# Redesigning a nanobody against a bacterial sigma factor domain

The target is a bacterial RNA polymerase sigma factor 70 region 4 type 2 domain-containing protein.

Target sequence: MLARVRRVIEEELTDRQRQALVLLGLQDMPMEDAARKLKTNRNALYKLLHDARLRLRTRLALEDISPHEVLAMFEQK

Starting nanobody binder (both chains are numbered sequentially): QVQLQESGGGLVQAGGSLRLSCAASGRTSSIYEMGWFRQAPGKEREFVAAVRWRSGNTYNADSVKGRFTISRDNAKNTVSLQMNSLKPEDTAVYYCAAWDGGIGYIFGDEYWGQGTQVTVSS

Backbone model:
Amino acid sequence: MLARVRRVIEEELTDRQRQALVLLGLQDMPMEDAARKLKTNRNALYKLLHDARLRLRTRLALEDISPHEVLAMFEQK
Amino acid sequence: QVQLQESGGGLVQAGGSLRLSCAASGRTSSIYEMGWFRQAPGKEREFVAAVRWRSGNTYNADSVKGRFTISRDNAKNTVSLQMNSLKPEDTAVYYCAAWDGGIGYIFGDEYWGQGTQVTVSS
């Protein structure tokens, strides 16, 4: 499960999208702070994340992995 | 599923005020952020204001700071947007949005209301 999810993230997300995931998800950084760190703005960051969601949902569905299974993996940290 | 219902839009003169409300219903226990976006004709949708659900921290776009205030009712799944000193430039469809269960807004769900029209006449 974890190796498959990591591969999906690496294959589908851009470098900026992965950086946003680390800042917002793993470090629980507020959206505005993450936008500043990524040298962007909140509107652009929402769009970046929306695009990432669409890609990941399609690919995870092909792997028969629900988004909730991924969330459970990260919540253990 | 979460359903969002906006209310409070309408026509108002420049300098006036409106209060928008958004009620969330359904499986709302994992909502971690709610907010408002707006879209004027021919423009991209833009962020207006948001509240982080657990902390209560609020965030405003620079274009509305000092004029708009977002608030939530902790006993209800409702956010409100108090819009003061309205300008013709604030004319847009205002959308309520919510995010649940997501790590970095990516792995959870994103919900949108149908929108409410705000028209500010000069």

All structures and binding effects here are predicted by computation, not measured in a laboratory.

## Round 1: Positions 103 and 108

Q: In the binder's CDR3 loop, Ile103 rests against target Gly25, Leu71 and Phe74, while Gly108 makes backbone hydrogen bonds to target Arg53 and Arg57. With asparagine in place of Ile103 and phenylalanine in place of Gly108, is binding predicted to be tighter than for the parent sequence, here the starting design?

A: No, predicted binding is weaker, and the parent stays. No reliable pose emerges. Asparagine may suit the greasy patch poorly, or phenylalanine may crowd the backbone bonds.

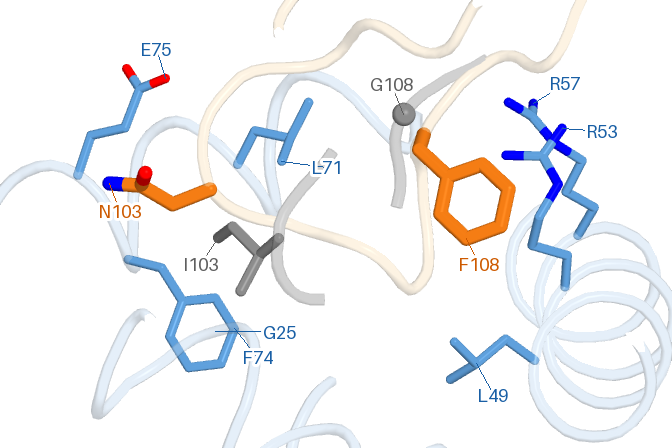
Asparagine at 103 and phenylalanine at 108, overlaid on the parent's pose near target Gly25, Arg53, Arg57 and Phe74, with old side chains gray, new ones orange and target residues blue. Here and below, any dashes link polar atoms that lie close in one sampled model; only those that persist from model to model count as bonds in the text.

## Round 2: Positions 101 and 104

Q: In CDR3, Gly101 grazes target Leu71, and Gly104 grazes target Leu24, Gly25 and Leu49. What consequence is expected from leucine in place of Gly101 and valine in place of Gly104?

A: Predicted binding becomes weaker, so neither swap is kept. The variant cannot be placed with confidence. Glycine allows backbone turns that other residues resist, and the loop may need that freedom.

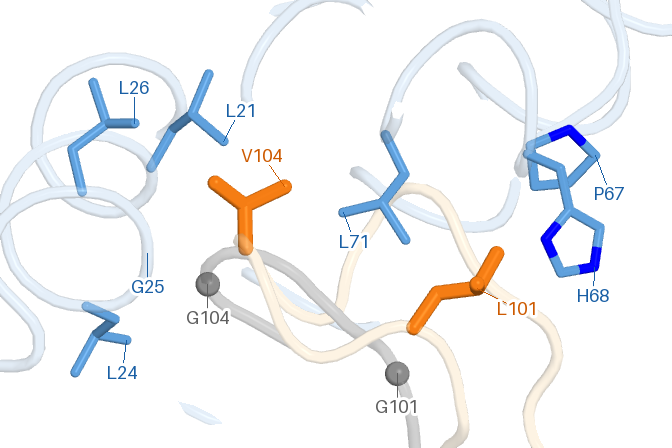
Leucine at 101 and valine at 104, with target Leu24, Gly25 and Leu71.

## Round 3: Positions 107 and 108

Q: Binder Phe107 nestles among target Ile9, Leu21, Leu56, Val70 and Leu71, next to the backbone bonds of binder Gly108. Could you say whether the binder should attach better with isoleucine in place of Phe107 and threonine in place of Gly108?

A: No, it is predicted to attach less well, and the parent stands. Its pose is uncertain. Isoleucine may underfill the hydrophobic pocket, and branched threonine may strain the neighbouring backbone.

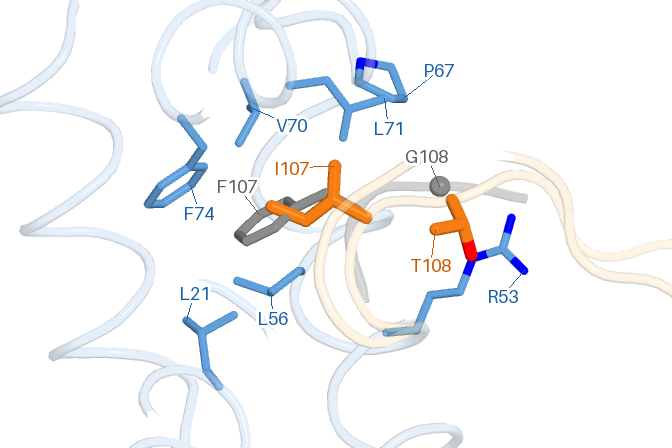
Isoleucine at 107 and threonine at 108, with target Leu21, Arg53, Leu56 and Val70.

## Round 4: Positions 52 and 103

Q: Arg52, in the binder's CDR2, forms a salt bridge with target Asp28, and binder Ile103 touches target Gly25, Leu71 and Phe74. Were the binder to carry glutamate in place of Arg52 and leucine in place of Ile103, how would it fare?

A: Better, by prediction, and it becomes the parent sequence. Leu103 lies against target Leu21, Gly25 and Phe74. Glu52 gives up the salt bridge and only brushes target Pro30, Met31 and Arg42, while binder Ile106 loses target Ala52. Leucine's shape may fit better, or negative charge near Arg42 may help.

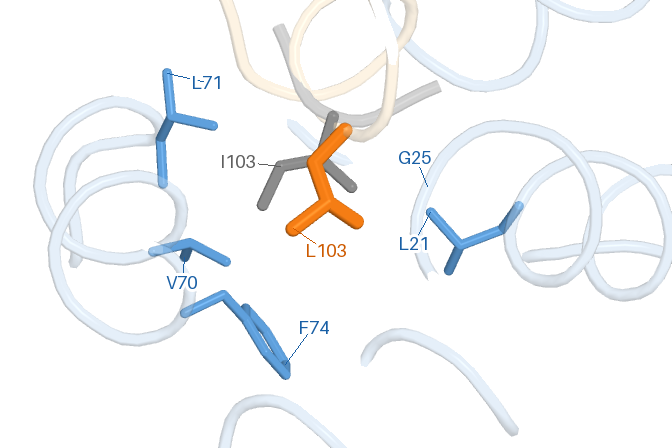
Leucine in place of Ile103, with target Leu21, Gly25 and Phe74.

## Round 5: Positions 54 and 59

Q: In the parent's CDR2, Arg54 pairs with target Asp28, and Tyr59 leans on target Glu32 and Arg42. Would tyrosine in place of Arg54 and arginine in place of Tyr59 be expected to bind more tightly or more loosely?

A: Far more loosely, the prediction says, so both are dropped. No dependable pose is found. Arginine at 59 removes a packing ring and could repel target Arg42.

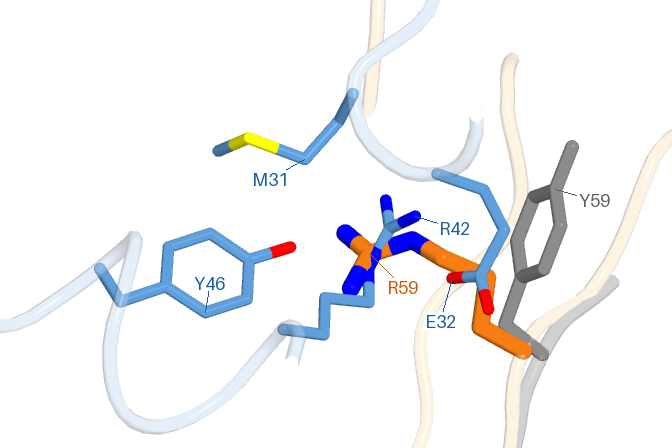
Arginine in place of Tyr59, overlaid on the parent's pose near target Glu32 and Arg42.

## Round 6: Positions 104 and 105

Q: Binder Gly104 now skims target Arg53 and Leu71. Binder Tyr105 presses on target Leu24, Met31 and Leu49, its backbone bonding to Arg53. Is predicted binding tighter with valine in place of Gly104 and methionine in place of Tyr105?

A: No, it is predicted to be weaker, and the parent remains. Val104 meets target Gly25. Met105 keeps the backbone bond but trades the tyrosine's packing partners for target Tyr46, suggesting that a flexible chain replaces the broad ring poorly.

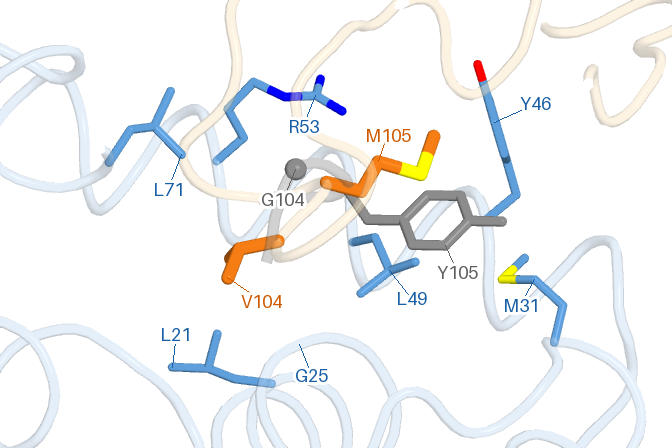
Valine at 104 and methionine at 105, with target Gly25, Met31, Tyr46 and Leu49.

## Round 7: Positions 52 and 59

Q: Binder Glu52 sits lightly by target Pro30, Met31 and Arg42, and binder Tyr59 rests on target Glu32 and Arg42. What follows from arginine in place of Glu52 and phenylalanine in place of Tyr59?

A: Predicted binding becomes much weaker, and the variant is discarded. Its placement is unreliable. Restoring positive charge near target Arg42 may hurt, as may losing tyrosine's hydroxyl in these polar surroundings.

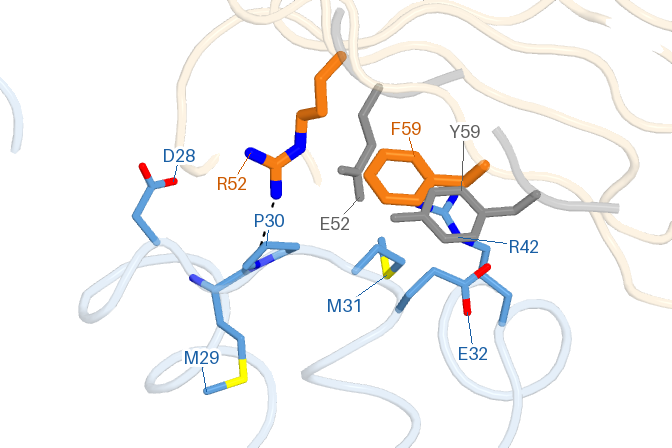
Arginine at 52 and phenylalanine at 59, with target Asp28, Glu32 and Arg42.

## Round 8: Positions 59 and 103

Q: Binder Tyr59 contacts target Glu32 and Arg42, while binder Leu103 covers target Leu21, Gly25 and Phe74. Could you say whether attachment should improve with isoleucine in place of Tyr59 and glutamate in place of Leu103?

A: No, predicted attachment is far poorer, and the parent is retained. No convincing pose appears. Burying a charge on a hydrophobic patch is probably costly, and isoleucine lacks tyrosine's flat face.

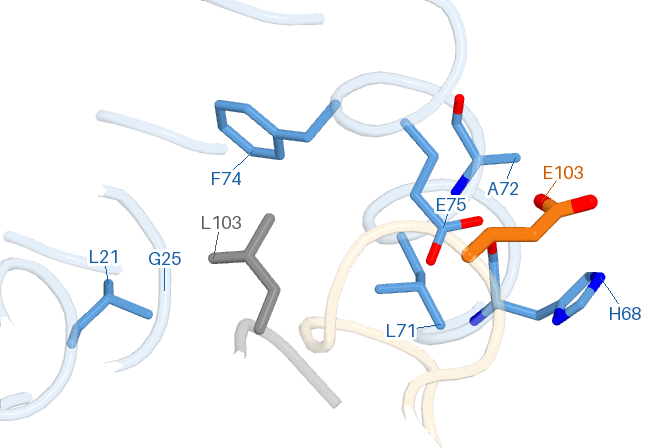
Glutamate in place of Leu103, overlaid on the parent's pose near target Leu21, Gly25 and Phe74.

## Round 9: Positions 100 and 106

Q: In CDR3, Asp100 has no lasting contact with the target, and Ile106 touches target Leu21 and Leu49. Were the binder to carry serine in place of Asp100 and valine in place of Ile106, how would it compare?

A: It is predicted to bind better and becomes the parent sequence. Val106 sits against target Leu21 and Leu56, while Ser100 still makes no steady contact. The smaller valine may seat more comfortably between the target's helices, though serine could help indirectly.

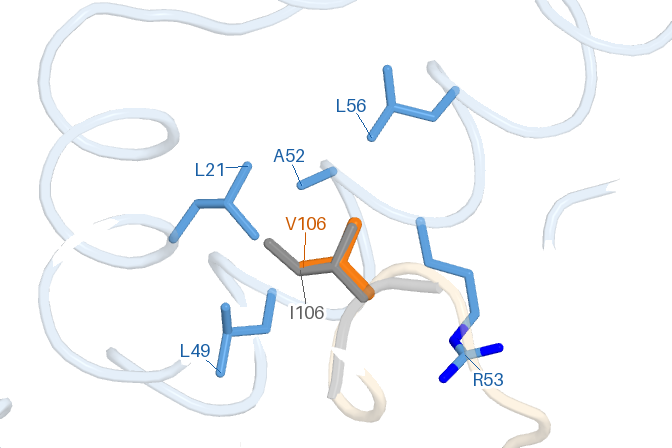
Valine in place of Ile106, with target Leu21, Leu49 and Leu56.

## Round 10: Positions 102 and 106

Q: In CDR3, Gly102 brushes target Leu24 and Gly25, and Val106 contacts target Leu21 and Leu56. Would histidine in place of Gly102 and tyrosine in place of Val106 bind more tightly or more loosely?

A: Much more loosely, as modelled, so neither is kept. His102 merely grazes target Glu75. Tyr106 hydrogen bonds to the backbone of target Gln17 and Leu21 and reaches Ala20, Leu21, Leu49, Ala52 and Leu56. However, binder Leu103 loses target Leu21 and binder Phe107 loses target Ile9, so the added bulk may displace its neighbours.

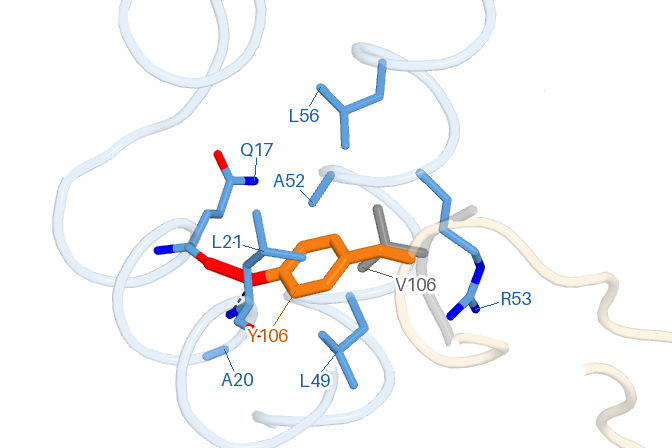
Tyrosine in place of Val106, with target Gln17, Ala20, Leu21 and Leu56.

## Round 11: Positions 103 and 109

Q: Binder Leu103 lies on target Leu21, Gly25 and Phe74. Asp109, also in CDR3, forms a salt bridge with target Arg57 and a hydrogen bond with His68. Should binding tighten with isoleucine in place of Leu103 and glutamate in place of Asp109?

A: No, predicted binding weakens, and the parent stays. Ile103 adds target Leu71. Glu109 bridges to target Arg53 and Arg57 but loses His68, and binder Arg54 pairs with target Asp28. These contacts do not readily explain the decline.

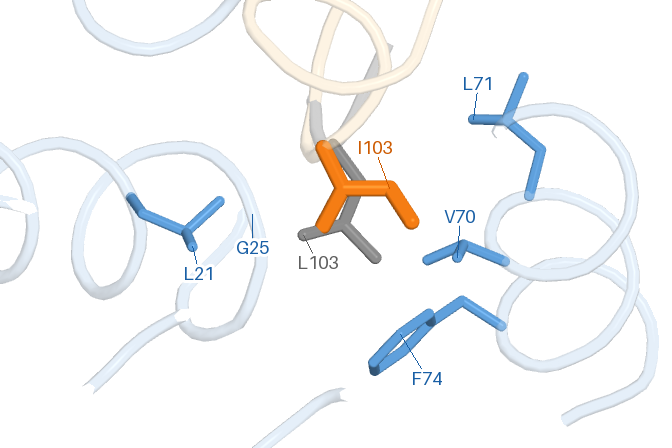
Isoleucine in place of Leu103, with target Leu21, Gly25, Leu71 and Phe74.

## Round 12: Positions 104 and 107

Q: Binder Gly104 lightly touches target Arg53 and Leu71, and binder Phe107 is surrounded by target Ile9, Leu21, Leu56, Leu60, Pro67, Val70 and Leu71. What consequence do leucine in place of Gly104 and isoleucine in place of Phe107 have?

A: Predicted binding becomes far weaker, and both are set aside. The pose is unresolved. As in earlier rounds, 104 may tolerate a side chain poorly, and isoleucine may leave the pocket partly empty.

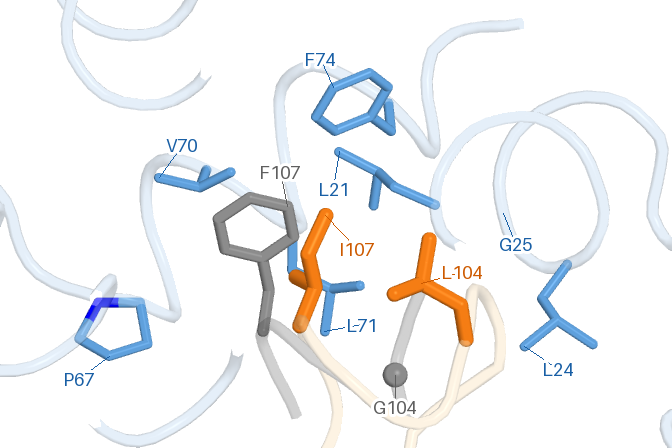
Leucine at 104 and isoleucine at 107, with target Leu21, Gly25, Val70 and Leu71.

## Round 13: Positions 50 and 54

Q: In CDR2, Ala50 just reaches target Arg42 and Tyr46, and Arg54 currently has no stable target contact. Could you say whether the binder should attach better with aspartate in place of Ala50 and serine in place of Arg54?

A: Yes, it is predicted to attach better, giving a new parent sequence. Asp50 forms a salt bridge with target Arg42 and a hydrogen bond with Tyr46, although binder Glu33 stops packing against Tyr46. Ser54 makes no steady contact. The new polar bonds are the likeliest cause, but serine may contribute.

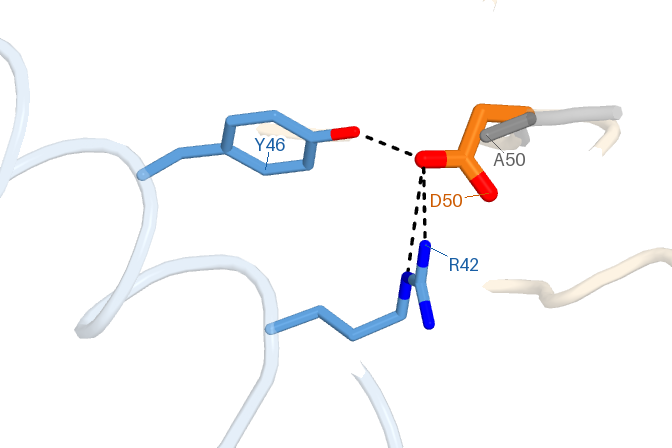
Aspartate in place of Ala50, with target Arg42 and Tyr46.

## Round 14: Positions 106 and 107

Q: Binder Val106 and Phe107 share target Leu21 and Leu56, with Phe107 also reaching Ile9, Leu60, Val70 and Leu71. Were the binder to carry tryptophan in place of each, how would it fare?

A: Far worse, by prediction, so the parent holds. Trp106 adds target Ile9, while Trp107 gains Pro67 but loses Ile9, Leu21 and Leu71. Binder Gly108 and Asp109 lose their bonds to target Arg53. Despite gains elsewhere, such as binder Glu52 pairing with target Arg42, the large rings probably overfill the pocket.

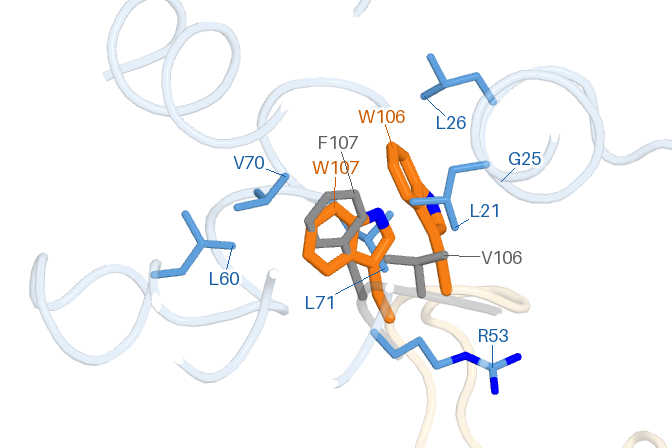
Tryptophan at 106 and 107, with target Leu21, Arg53, Leu60 and Val70.

## Round 15: Positions 50 and 59

Q: Binder Asp50 bonds to target Arg42 and Tyr46, and binder Tyr59 lies against target Glu32 and Arg42. Would glutamate in place of Asp50 and aspartate in place of Tyr59 bind more tightly or more loosely?

A: Far more loosely, according to the prediction, and neither is adopted. No trustworthy pose results. Glutamate may be too long for aspartate's bonds, while aspartate at 59 removes the ring and could repel target Glu32.

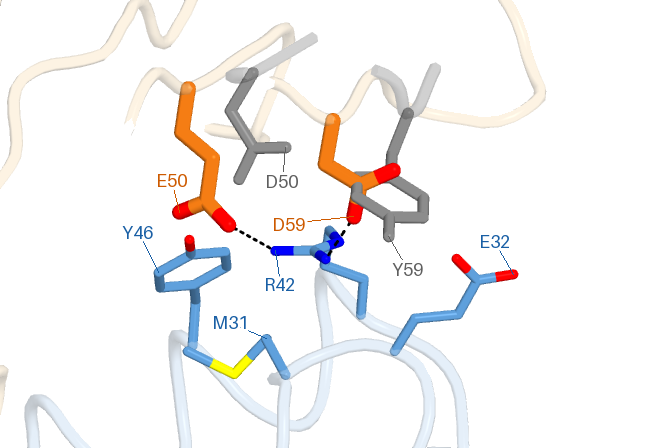
Glutamate at 50 and aspartate at 59, with target Glu32, Arg42 and Tyr46.

## Round 16: Positions 107 and 109

Q: Binder Phe107 fills the pocket around target Leu21, Leu56 and Val70, and binder Asp109 forms salt bridges with target Arg53 and Arg57. Is tighter binding expected with glutamate in place of Phe107 and serine in place of Asp109?

A: No, predicted binding is much weaker, and the parent is unchanged. The binder finds no clear position. The swaps probably put charge where the target is greasy and remove it where the target is positive.

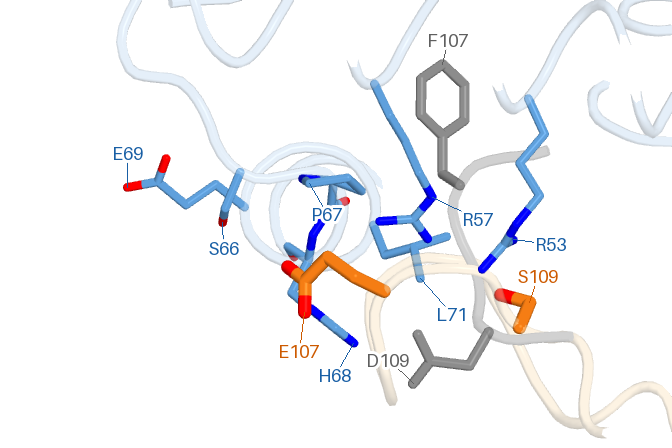
Glutamate at 107 and serine at 109, overlaid on the parent's pose near target Arg53, Arg57 and Leu71.

## Round 17: Positions 50 and 105

Q: Binder Asp50 engages target Arg42 and Tyr46, and binder Tyr105 covers target Leu24, Met31 and Leu49. What follows from leucine in place of both Asp50 and Tyr105?

A: Predicted binding becomes far weaker, so the swaps are abandoned. The pose is doubtful. Leucine cannot make aspartate's polar bonds and may cover less surface than tyrosine.

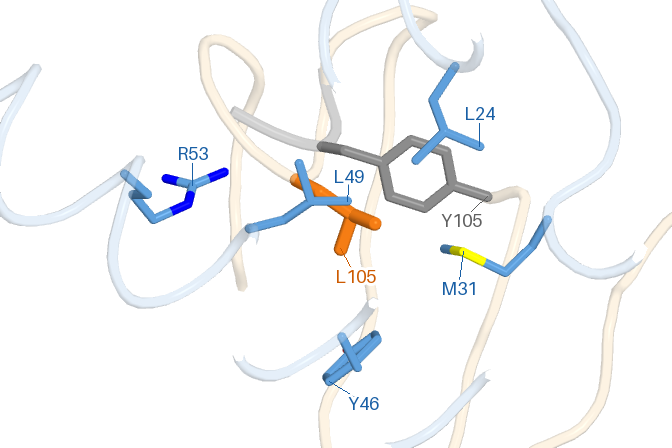
Leucine in place of Tyr105, with target Leu24, Met31 and Leu49.

## Round 18: Positions 103 and 106

Q: Binder Leu103 meets target Leu21, Gly25 and Phe74, and binder Val106 meets target Leu21 and Leu56. Could you say whether serine in place of Leu103 and isoleucine in place of Val106 should improve attachment?

A: No, predicted attachment is much poorer, and the parent remains. Ser103 leaves the hydrophobic patch and hydrogen bonds to target Asp28, while Ile106 adds target Leu49 and Ala52. Because earlier parents accommodated Ile106, the lost leucine packing is the likelier cause.

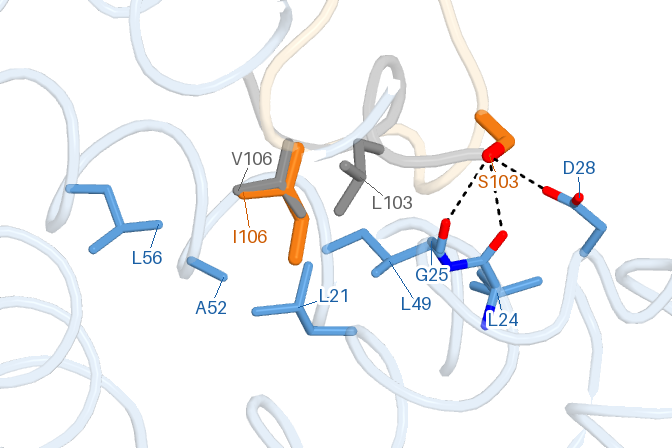
Serine at 103 and isoleucine at 106, with target Leu21, Asp28, Leu49 and Leu56.

## Round 19: Positions 52 and 104

Q: Binder Glu52 only skims target Pro30, and binder Gly104 skims target Arg53 and Leu71. Were the binder to carry leucine in place of Glu52 and valine in place of Gly104, how would it compare?

A: Far worse, in the prediction, and neither is carried forward. No credible pose emerges. Every variant replacing Gly104 has fallen behind, suggesting a need for glycine, though losing the charge at 52 may matter too.

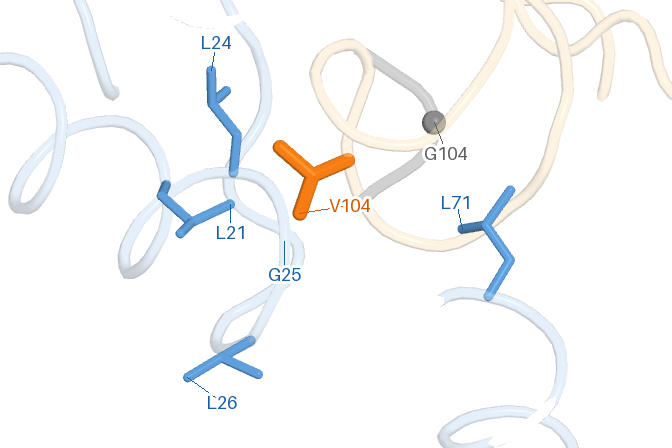
Valine in place of Gly104, with target Leu24, Gly25 and Leu71.

## What this target wants from a binder

The best design comes from round 13 and carries Asp50, Glu52, Ser54, Ser100, Leu103 and Val106. It is predicted to bind far better than the starting nanobody, with moderate confidence in the modelled interface.

Final sequence: QVQLQESGGGLVQAGGSLRLSCAASGRTSSIYEMGWFRQAPGKEREFVADVEWSSGNTYNADSVKGRFTISRDNAKNTVSLQMNSLKPEDTAVYYCAAWSGGLGYVFGDEYWGQGTQVTVSS

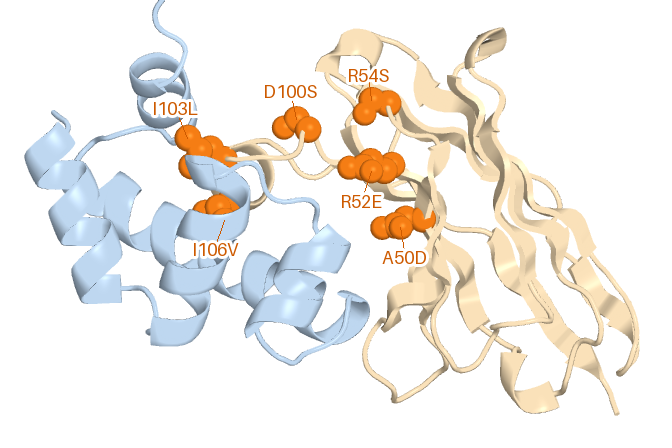
The whole final complex, with the target pale blue, the binder pale orange and side chains that differ from the start as orange spheres.

Swaps always came in pairs, so individual preferences are inferences. The predictions favor a closely fitted hydrophobic CDR3: leucine at 103 against target Leu21, Gly25 and Phe74, tyrosine at 105 over Leu24, Met31 and Leu49, small valine at 106, and phenylalanine at 107 in the pocket around Ile9, Leu56 and Val70. They also favor keeping the loop's glycines, especially 104 and 108.

Around this core, the predictions favor acidic residues facing the target's positive charges. Binder Glu33 and Asp50 bond to target Arg42 and Tyr46, with binder Glu52 nearby. Binder Asp109 pairs with target Arg53 and Arg57, binder Glu110 bonds to target His50, and framework Glu44 pairs with target Lys47. Aromatic packing completes the site, with binder Phe37, Phe47 and Trp99 on target Tyr46, and binder Tyr59 on target Glu32 and Arg42.

The predictions disfavor polar residues at 103 or 107, large rings at 106, replacing either Tyr59 or Tyr105, and lengthening or neutralizing the aspartates at 50 and 109. Extra contacts appear to offer little when they unseat those already in place.